Mutating a nanobody against the FKBP-type domain of trigger factor

The surface this nanobody covers in the model is a hydrophobic patch of aromatic and aliphatic side chains, bordered by loops that offer exposed backbone, a histidine and a pair of acidic residues. It belongs to the FKBP-type PPIase domain of trigger factor from Rickettsia peacockii. All structures and binding outcomes described here were predicted by computation, and none was measured.

Target sequence: GDQVTIDAIGYIKEKAFEDGKLNDFKVIIGSNALIPGFEKQLIGSKTGSEVDVNVTFPENYHAKDLAGKDARFVVQIKAVHTAEPT

Starting nanobody (VHH, 126 residues): QVQLVESGGGLVQPGGSLRLSCAASGFSFSDYNVNALGWFRQAPGQGLEAVAAISKSGSRTYYADSVKGRFTISRDNSKNTLYLQMNSLRAEDTAVYYCAAIPPLLIHLRPGVLYWGQGTLVTVSS

Backbone model:
């Protein structure tokens, strides 16, 4: 999968939370390492665009204060790199 | 390359204290979005146990019940270093202690998705 470099601000109930701020975060599309839905909502993104990513933290999430909560990330796409050359 | 290097382990008597350090190199926190930093341990013949963790902002800490009140996790961002102050040590605390960096938004905290140090041995014995 492609690598996407992003900035983001995460919101829970429309309030930004500090642990939801991402800077130069690298996402590998298709890695399945991240919470469900995050990676797929970045598919087809172009550098310079803004994408809303909506996810729900699993109920058994390891950060107890986030478990089971809905979050919206306002994502700025900074770079897109192809991870599989042909 | 990203490296985490633990230090400060050794042999100590029951009731004693040790301070573990974990220095990160090959990256800065600004180049890696680290959601949390933590200490894990593995005693002989046992699985990996989470000991303590501290959030990115420092506003949240976690301690295993077995160490609560005896261990204190802290971080010094200016030195890119994580600490574990271990007081009132017991024989049950004998283990290899690992520092770990936890990337944000991980669904599972599997060993293969965390950044690990090599470990430092702590032995608590008379």
């Amino acid at each position: 999968g492609d690598q996407v470099t992003i900035d983001a601000i995460g919101y829970i109930k429309e309030k930004a939370f500090e642990d939801g701020k991402l800077n130069d975060f690298k996402v590998i599309i298709g890695s399945n390492a991240l919470i469900p839905g995050f990676e797929k909502q970045l598919i087809g993104s172009k550098t310079g665009s803004e994408v809303d990513v909506n996810v729900t933290f699993p109920e058994n999430y390891h950060a107890k204060d986030l478990a089971g909560k809905d979050a919206r990330f306002v994502v700025q796409i900074k770079a897109v790199h192809t991870a599989e050359p042909t | 390359q990203v490296q985490l290097v633990e230090s400060g382990g050794g042999l100590v008597q029951p009731g004693g204290s040790l301070r573990l350090s974990c220095a990160a190199s090959g990256f800065s926190f600004s180049d890696y979005n680290v959601n949390a930093l933590g200490w894990f341990r593995q005693a002989p013949g046992q699985g990996l146990e989470a000991v303590a963790a501290i959030s990115k902002s420092g506003s949240r800490t976690y301690y295993a019940d077995s160490v609560k009140g005896r261990f204190t996790i802290s971080r010094d961002n200016s030195k890119n270093t994580l600490y574990l102050q271990m007081n009132s040590l017991r024989a049950e605390d004998t283990a290899v202690y690992y520092c770990a960096a936890i990337p944000p938004l991980l669904i599972h905290l599997r060993p293969g998705v965390l950044y690990w140090g090599q470990g430092t041995l702590v032995t608590v014995s008379s």

Numbering runs sequentially along each chain, with no antibody scheme, and mutations are always in the binder. The starting design, which had no reliable pose on the target, served as the first running best.

The first step combined A36Y in CDR1 with L106Y in CDR3, neither position having any assignable contacts. Predicted affinity stayed about the same. The two tyrosines did not settle the binder into a pose, and neither was kept.

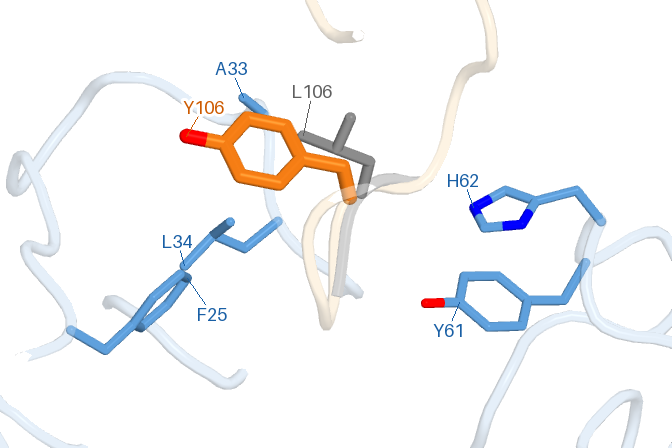
L106Y is shown near target F25, A33, L34, Y61 and H62, with the old side chain gray, the new one orange and target residues blue. The close-ups each come from a single predicted structure, whose polar contacts are dashed; the text counts only contacts that most of the models share.

Step two made N35A alone, trimming a CDR1 amide to a methyl group. This left predicted affinity essentially unchanged. The binder's placement was still uncertain, and the starting design stayed.

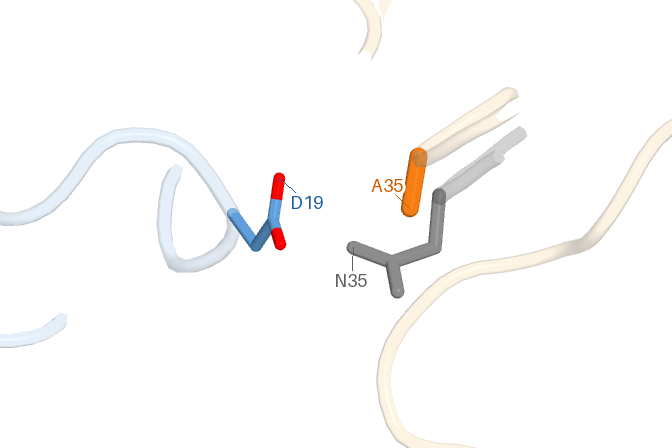
N35A is shown beside target D19.

Step three paired N35A with A36Y, again on the starting design. Predicted affinity increased, and both entered the running best. A credible pose appeared, with Y36 resting against target A63 and A35 grazing target D19. Since neither mutation had helped in its earlier setting, the tyrosine may have needed a smaller neighbor to fit.

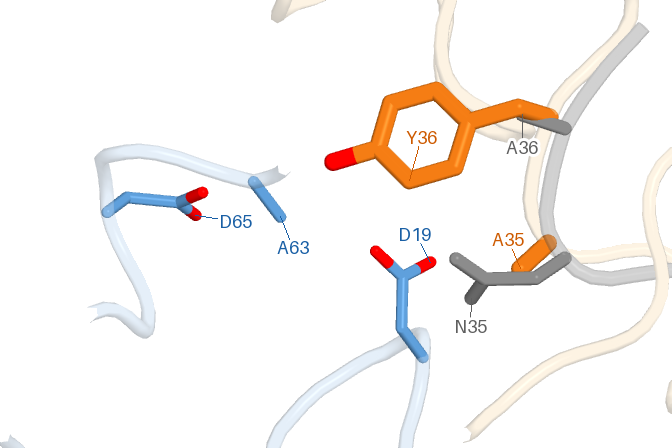
A36Y and N35A are shown with target D19, A63 and D65.

Step four made L106Y, at a leucine whose contacts were backbone hydrogen bonds to target Y61 and H62. Predicted affinity held level, so leucine stayed. The tyrosine kept the bond to target H62 and lay against target A33 and L34. Binder N33 gained contact with target N23, but binder Y32 left target K21, L22 and N23, so gains and losses may have cancelled.

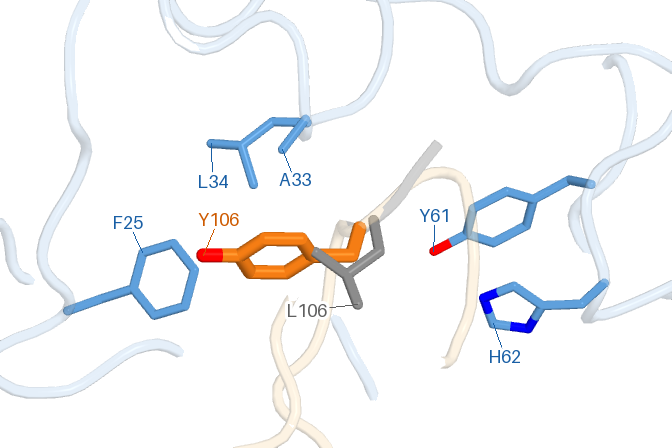
L106Y is shown among target F25, A33, L34, Y61 and H62.

Step five brought Y32F and Y36T in CDR1 and S57G in CDR2. Y32 had covered target K21, L22 and N23, Y36 had touched target A63, and S57 had hydrogen-bonded to target E18. Predicted affinity decreased, and the set was dropped. No dependable pose remained. Losing the ring at 36 or the hydroxyl at 57 could have been responsible, but the effects cannot be separated.

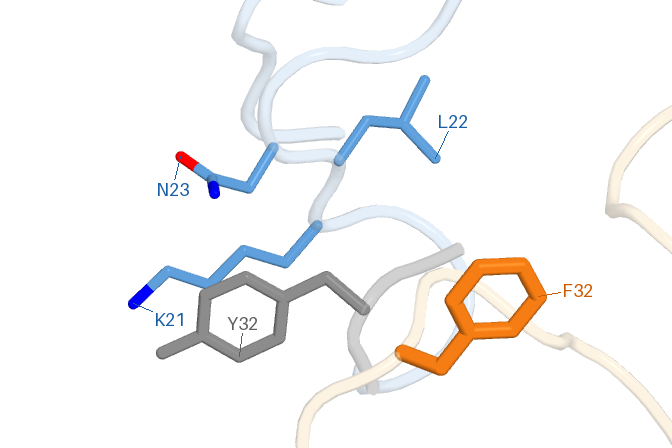
Y32F is overlaid on the earlier design's pose, near target K21, L22 and N23.

Step six combined Y32V, L106Y and P111D. Y32 lay along target residues 21 to 23, L106 had its backbone bonds, and P111 in CDR3 had no steady partner. Predicted affinity increased, and all three were carried forward. V32 still reached target K21 and N23, Y106 met target A33 and L34, and D111 brushed target A33. Binder P103 replaced binder N33 against target F25, and binder L105 gained a backbone hydrogen bond to target Y61. Because L106Y alone had been neutral, the gain probably required at least one of the other mutations.

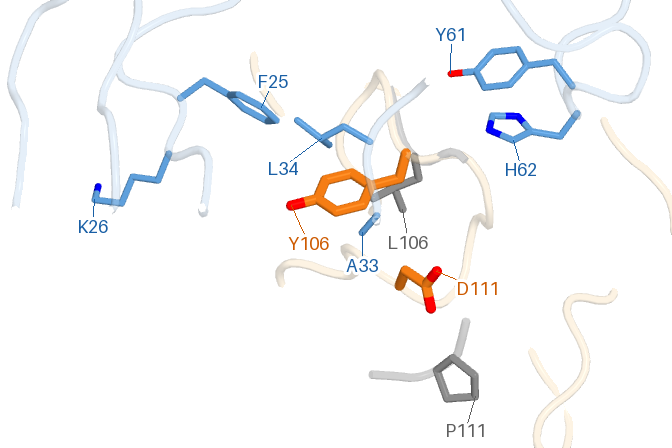
L106Y and P111D are shown with target F25, K26, A33, L34, Y61 and H62.

Step seven made L105R and L109I in CDR3. L105 sat against target F38, F57 and F73 and paired its backbone with target I35, while L109 leaned on target H62. Predicted affinity decreased sharply, and both leucines stayed. The variant could not be placed reliably. Burying a charge among phenylalanines is costly, which makes arginine the likelier cause, although it was not tested alone.

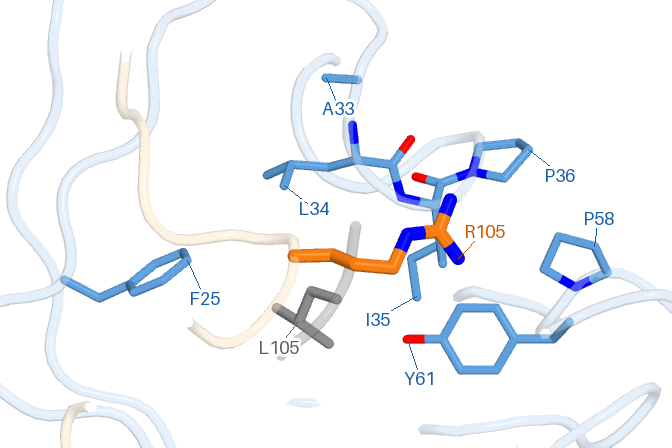
L105R is overlaid on the earlier design's pose, near target F25, L34, I35 and Y61.

In step eight, S57R replaced the serine bonded to target E18, and I107M replaced a CDR3 isoleucine lying on target A33, L34 and I35. There was no real change in predicted affinity, and neither was kept. R57 traded a hydrogen bond for packing against target E18. M107 shifted toward target P36 and P58 while preserving the backbone pairing with target A33, apparently an even exchange of hydrophobic contacts.

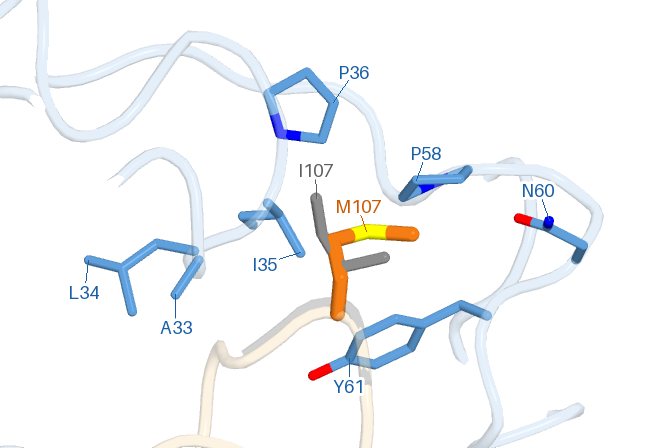
I107M is shown with target A33, L34, I35, P36 and P58.

Step nine introduced P104Y and L109Q in CDR3, where the proline had touched target L22 and the leucine target H62. A large decrease in predicted affinity followed, and the pair was discarded. The pose became uncertain. A bulky ring next to binder L105 may have crowded the loop, or glutamine may have been a poor substitute for a nonpolar contact.

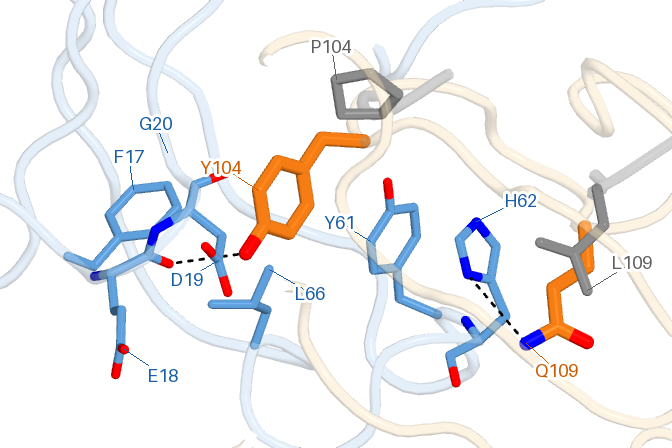
P104Y and L109Q are shown near target F17, D19, Y61, H62 and L66.

Step ten changed two adjacent prolines through P103V and P104G. They had contacted target F25 and L22, respectively. Predicted affinity increased, making this the running best. V103 stayed on target F25, and G104 only skimmed target D19. Binder V32 reached target L22, binder Y36 met target D19, and binder S55 hydrogen-bonded to target E18, although binder Y106 lost its bond to target H62. Proline restricts the backbone, so a freer CDR3 may have let the other loops settle closer.

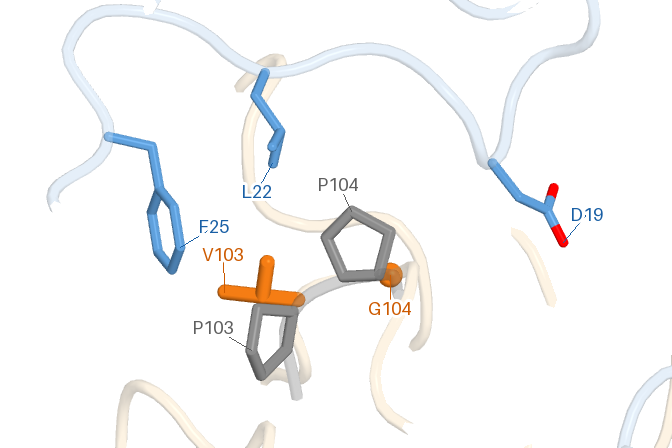
P103V and P104G are shown with target D19, L22 and F25.

Step eleven combined the reversal V103P with I107L. V103 touched target F25, and I107 spanned target A33 through P36. Predicted affinity decreased, so the running best stood. P103 still met target F25, but L107 packed only against target P36 and P58, and binder L105 and D111 lost target F57 and A33, respectively. Methionine had shifted similarly at 107 without penalty, so the restored proline may share the blame.

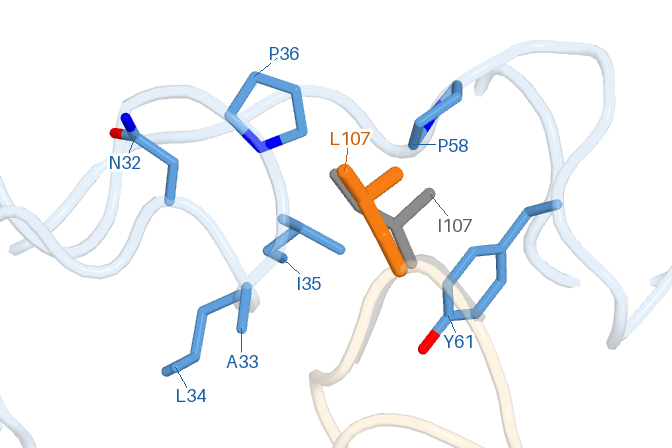
I107L is shown with target A33, L34, I35, P36 and P58.

Step twelve made S57I and Y62L in CDR2, together with L109N. S57 had bonded to target E18, and the other two had rested on target H62. Predicted affinity decreased steeply, and none was retained. I57 and L62 made only glancing contacts, though N109 hydrogen-bonded to target H62. Binder R60 lost its salt bridge to target E18 and its packing against target D19 and L66, suggesting that CDR2 had loosened from the acidic loop.

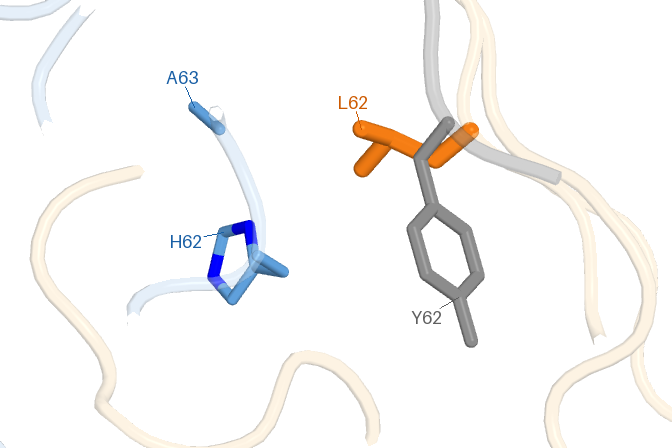
Y62L is shown beside target H62 and A63.

Step thirteen tested R110L, at a CDR3 position without a lasting target contact. Predicted affinity was about the same, and arginine remained. Leucine found no partner either, which suggests that the interface depended little on this side chain.

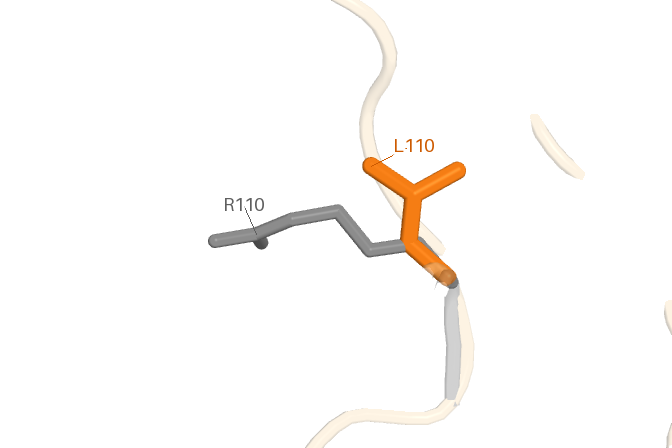
R110L is shown with no target residue near enough to draw.

Step fourteen tested S30L, at a CDR1 position also without a lasting target contact. Predicted affinity increased, and the mutation joined the running best. L30 made no steady contact, so the contacts do not explain the gain.

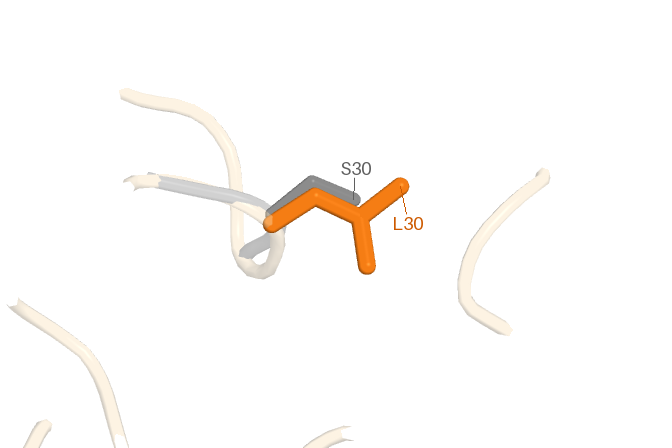
S30L is shown with no target residue within drawing range.

Step fifteen paired Y62T with I107M. By then binder Y62 only grazed target H62, while I107 still spanned target A33 through P36. Predicted affinity hardly moved, and both were set aside. T62 kept the light contact, and M107 again slid toward target P58. Binder Y106 regained its bond to target H62, perhaps offsetting the packing that binder R60 lost at target D19 and L66.

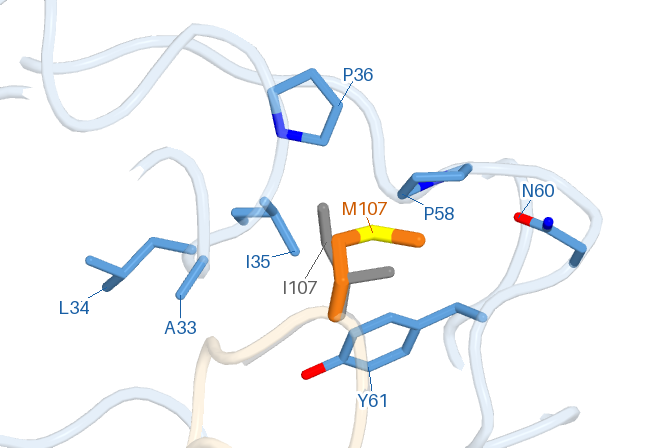
I107M is shown among target A33, I35, P36, P58 and Y61.

Step sixteen made N33Q and D111A. N33 in CDR1 had hydrogen-bonded to the backbone of target N23, and D111 had rested against target A33. The result was a large decrease in predicted affinity, and neither was kept. Q33 preserved the bond and A111 still brushed target A33, but binder R60 lost its salt bridge to target E18 and its contact with target D19. The local changes seem too small for the outcome, so a wider shift may have been involved.

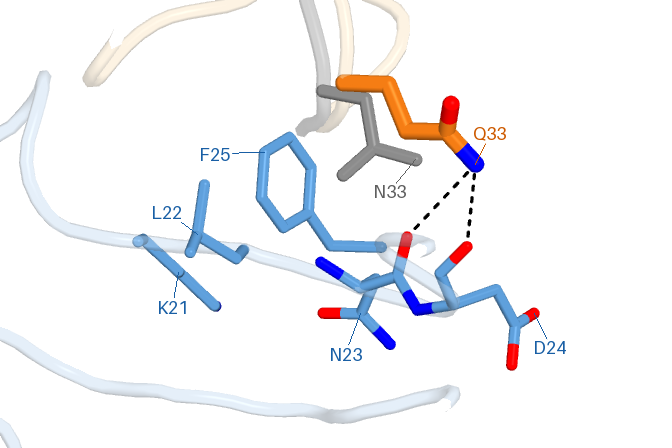
N33Q is shown along target K21 through F25.

Step seventeen shrank two CDR1 residues with F29L and L37A, neither of which had steadily touched the target. Predicted affinity increased, and both were carried forward. The replacements made no steady contact either. An effect on how CDR1 sits on the nanobody's core is possible, but the contacts offer no explanation.

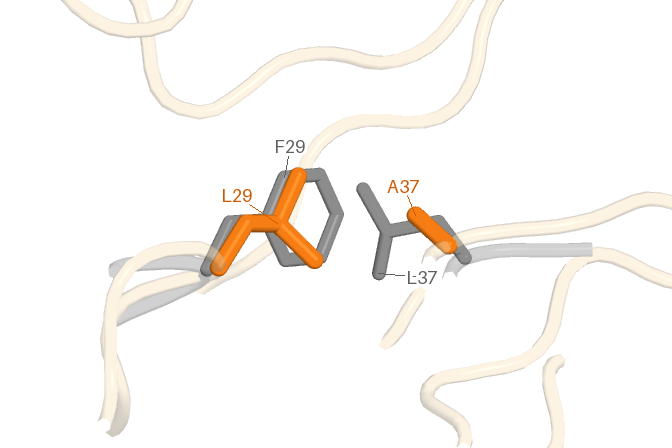
F29L and L37A are shown with no target residue close enough to include.

Step eighteen combined K56H in CDR2 with R110L. K56 lightly touched target E18, and R110 had no regular partner. Predicted affinity remained level, and the running best was unchanged. H56 packed against and hydrogen-bonded to target D19, while L110 stayed out of contact. Binder L105 and Y106 added contacts, but binder R60 lost its packing on target D19, possibly balancing the gains.

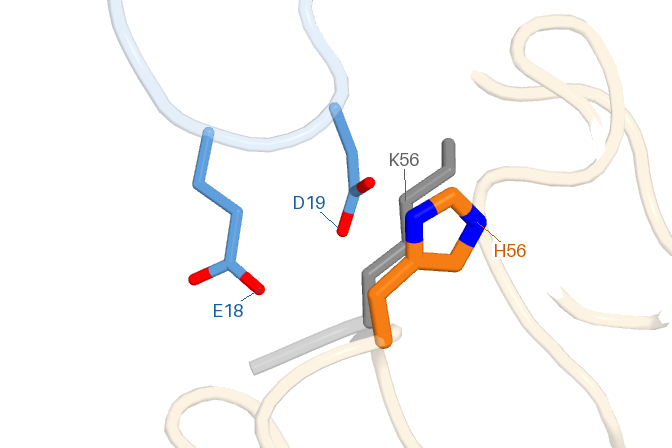
K56H is shown with target E18 and D19.

Step nineteen made K56H alone, replacing the same lysine beside target E18. Predicted affinity was again unchanged, and lysine stayed. H56 engaged target D19 as before, while binder Y36 and R60 lost contacts with that aspartate. Despite a few new contacts elsewhere, the histidine seems mostly to have competed for a partner already in use.

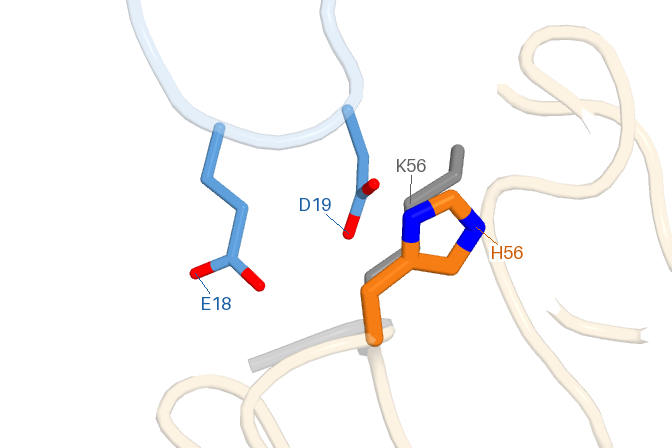
K56H is shown next to target E18 and D19.

The overall best was the design from step seventeen, with a confidently modelled interface and a large increase in predicted affinity over the start. It carried F29L, S30L, Y32V, N35A, A36Y, L37A, P103V, P104G, L106Y and P111D.

Final nanobody: QVQLVESGGGLVQPGGSLRLSCAASGFSLLDVNVAYAGWFRQAPGQGLEAVAAISKSGSRTYYADSVKGRFTISRDNSKNTLYLQMNSLRAEDTAVYYCAAIVGLYIHLRDGVLYWGQGTLVTVSS

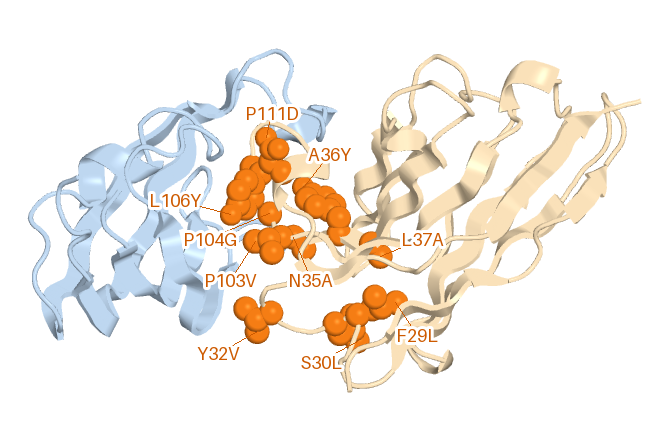
The final complex is shown with the target pale blue, the binder pale orange and side chains that differ from the start as orange spheres.

Against this target, the predictions favor a hydrophobic CDR3 that also pairs its backbone with target A33 and I35. At its center, leucine at 105 meets target L22, F38, F57 and F73. Around it, valine at 103 and tyrosine at 106 cover target F25, isoleucine or methionine at 107 lies on target I35 and P36, and leucine at 109 meets target H62. Valine and glycine at 103 and 104 were preferred to two prolines.

At the rim, the predictions favor polar partners for the acidic residues. In the final model, binder S55 and S57 hydrogen-bonded to target E18, binder Y36 bonded to target D19, and binder R60 formed salt bridges with target D19 and D65. Binder V32 and N33 held the target strand around N23, and CDR1 positions outside the interface also mattered.

The models argue against charge at 105, bulk at 104, replacing L109, and changes that pull R60 off its acidic partners, although each warning comes from mutations made in combination. An extra partner for target D19 brought no predicted benefit.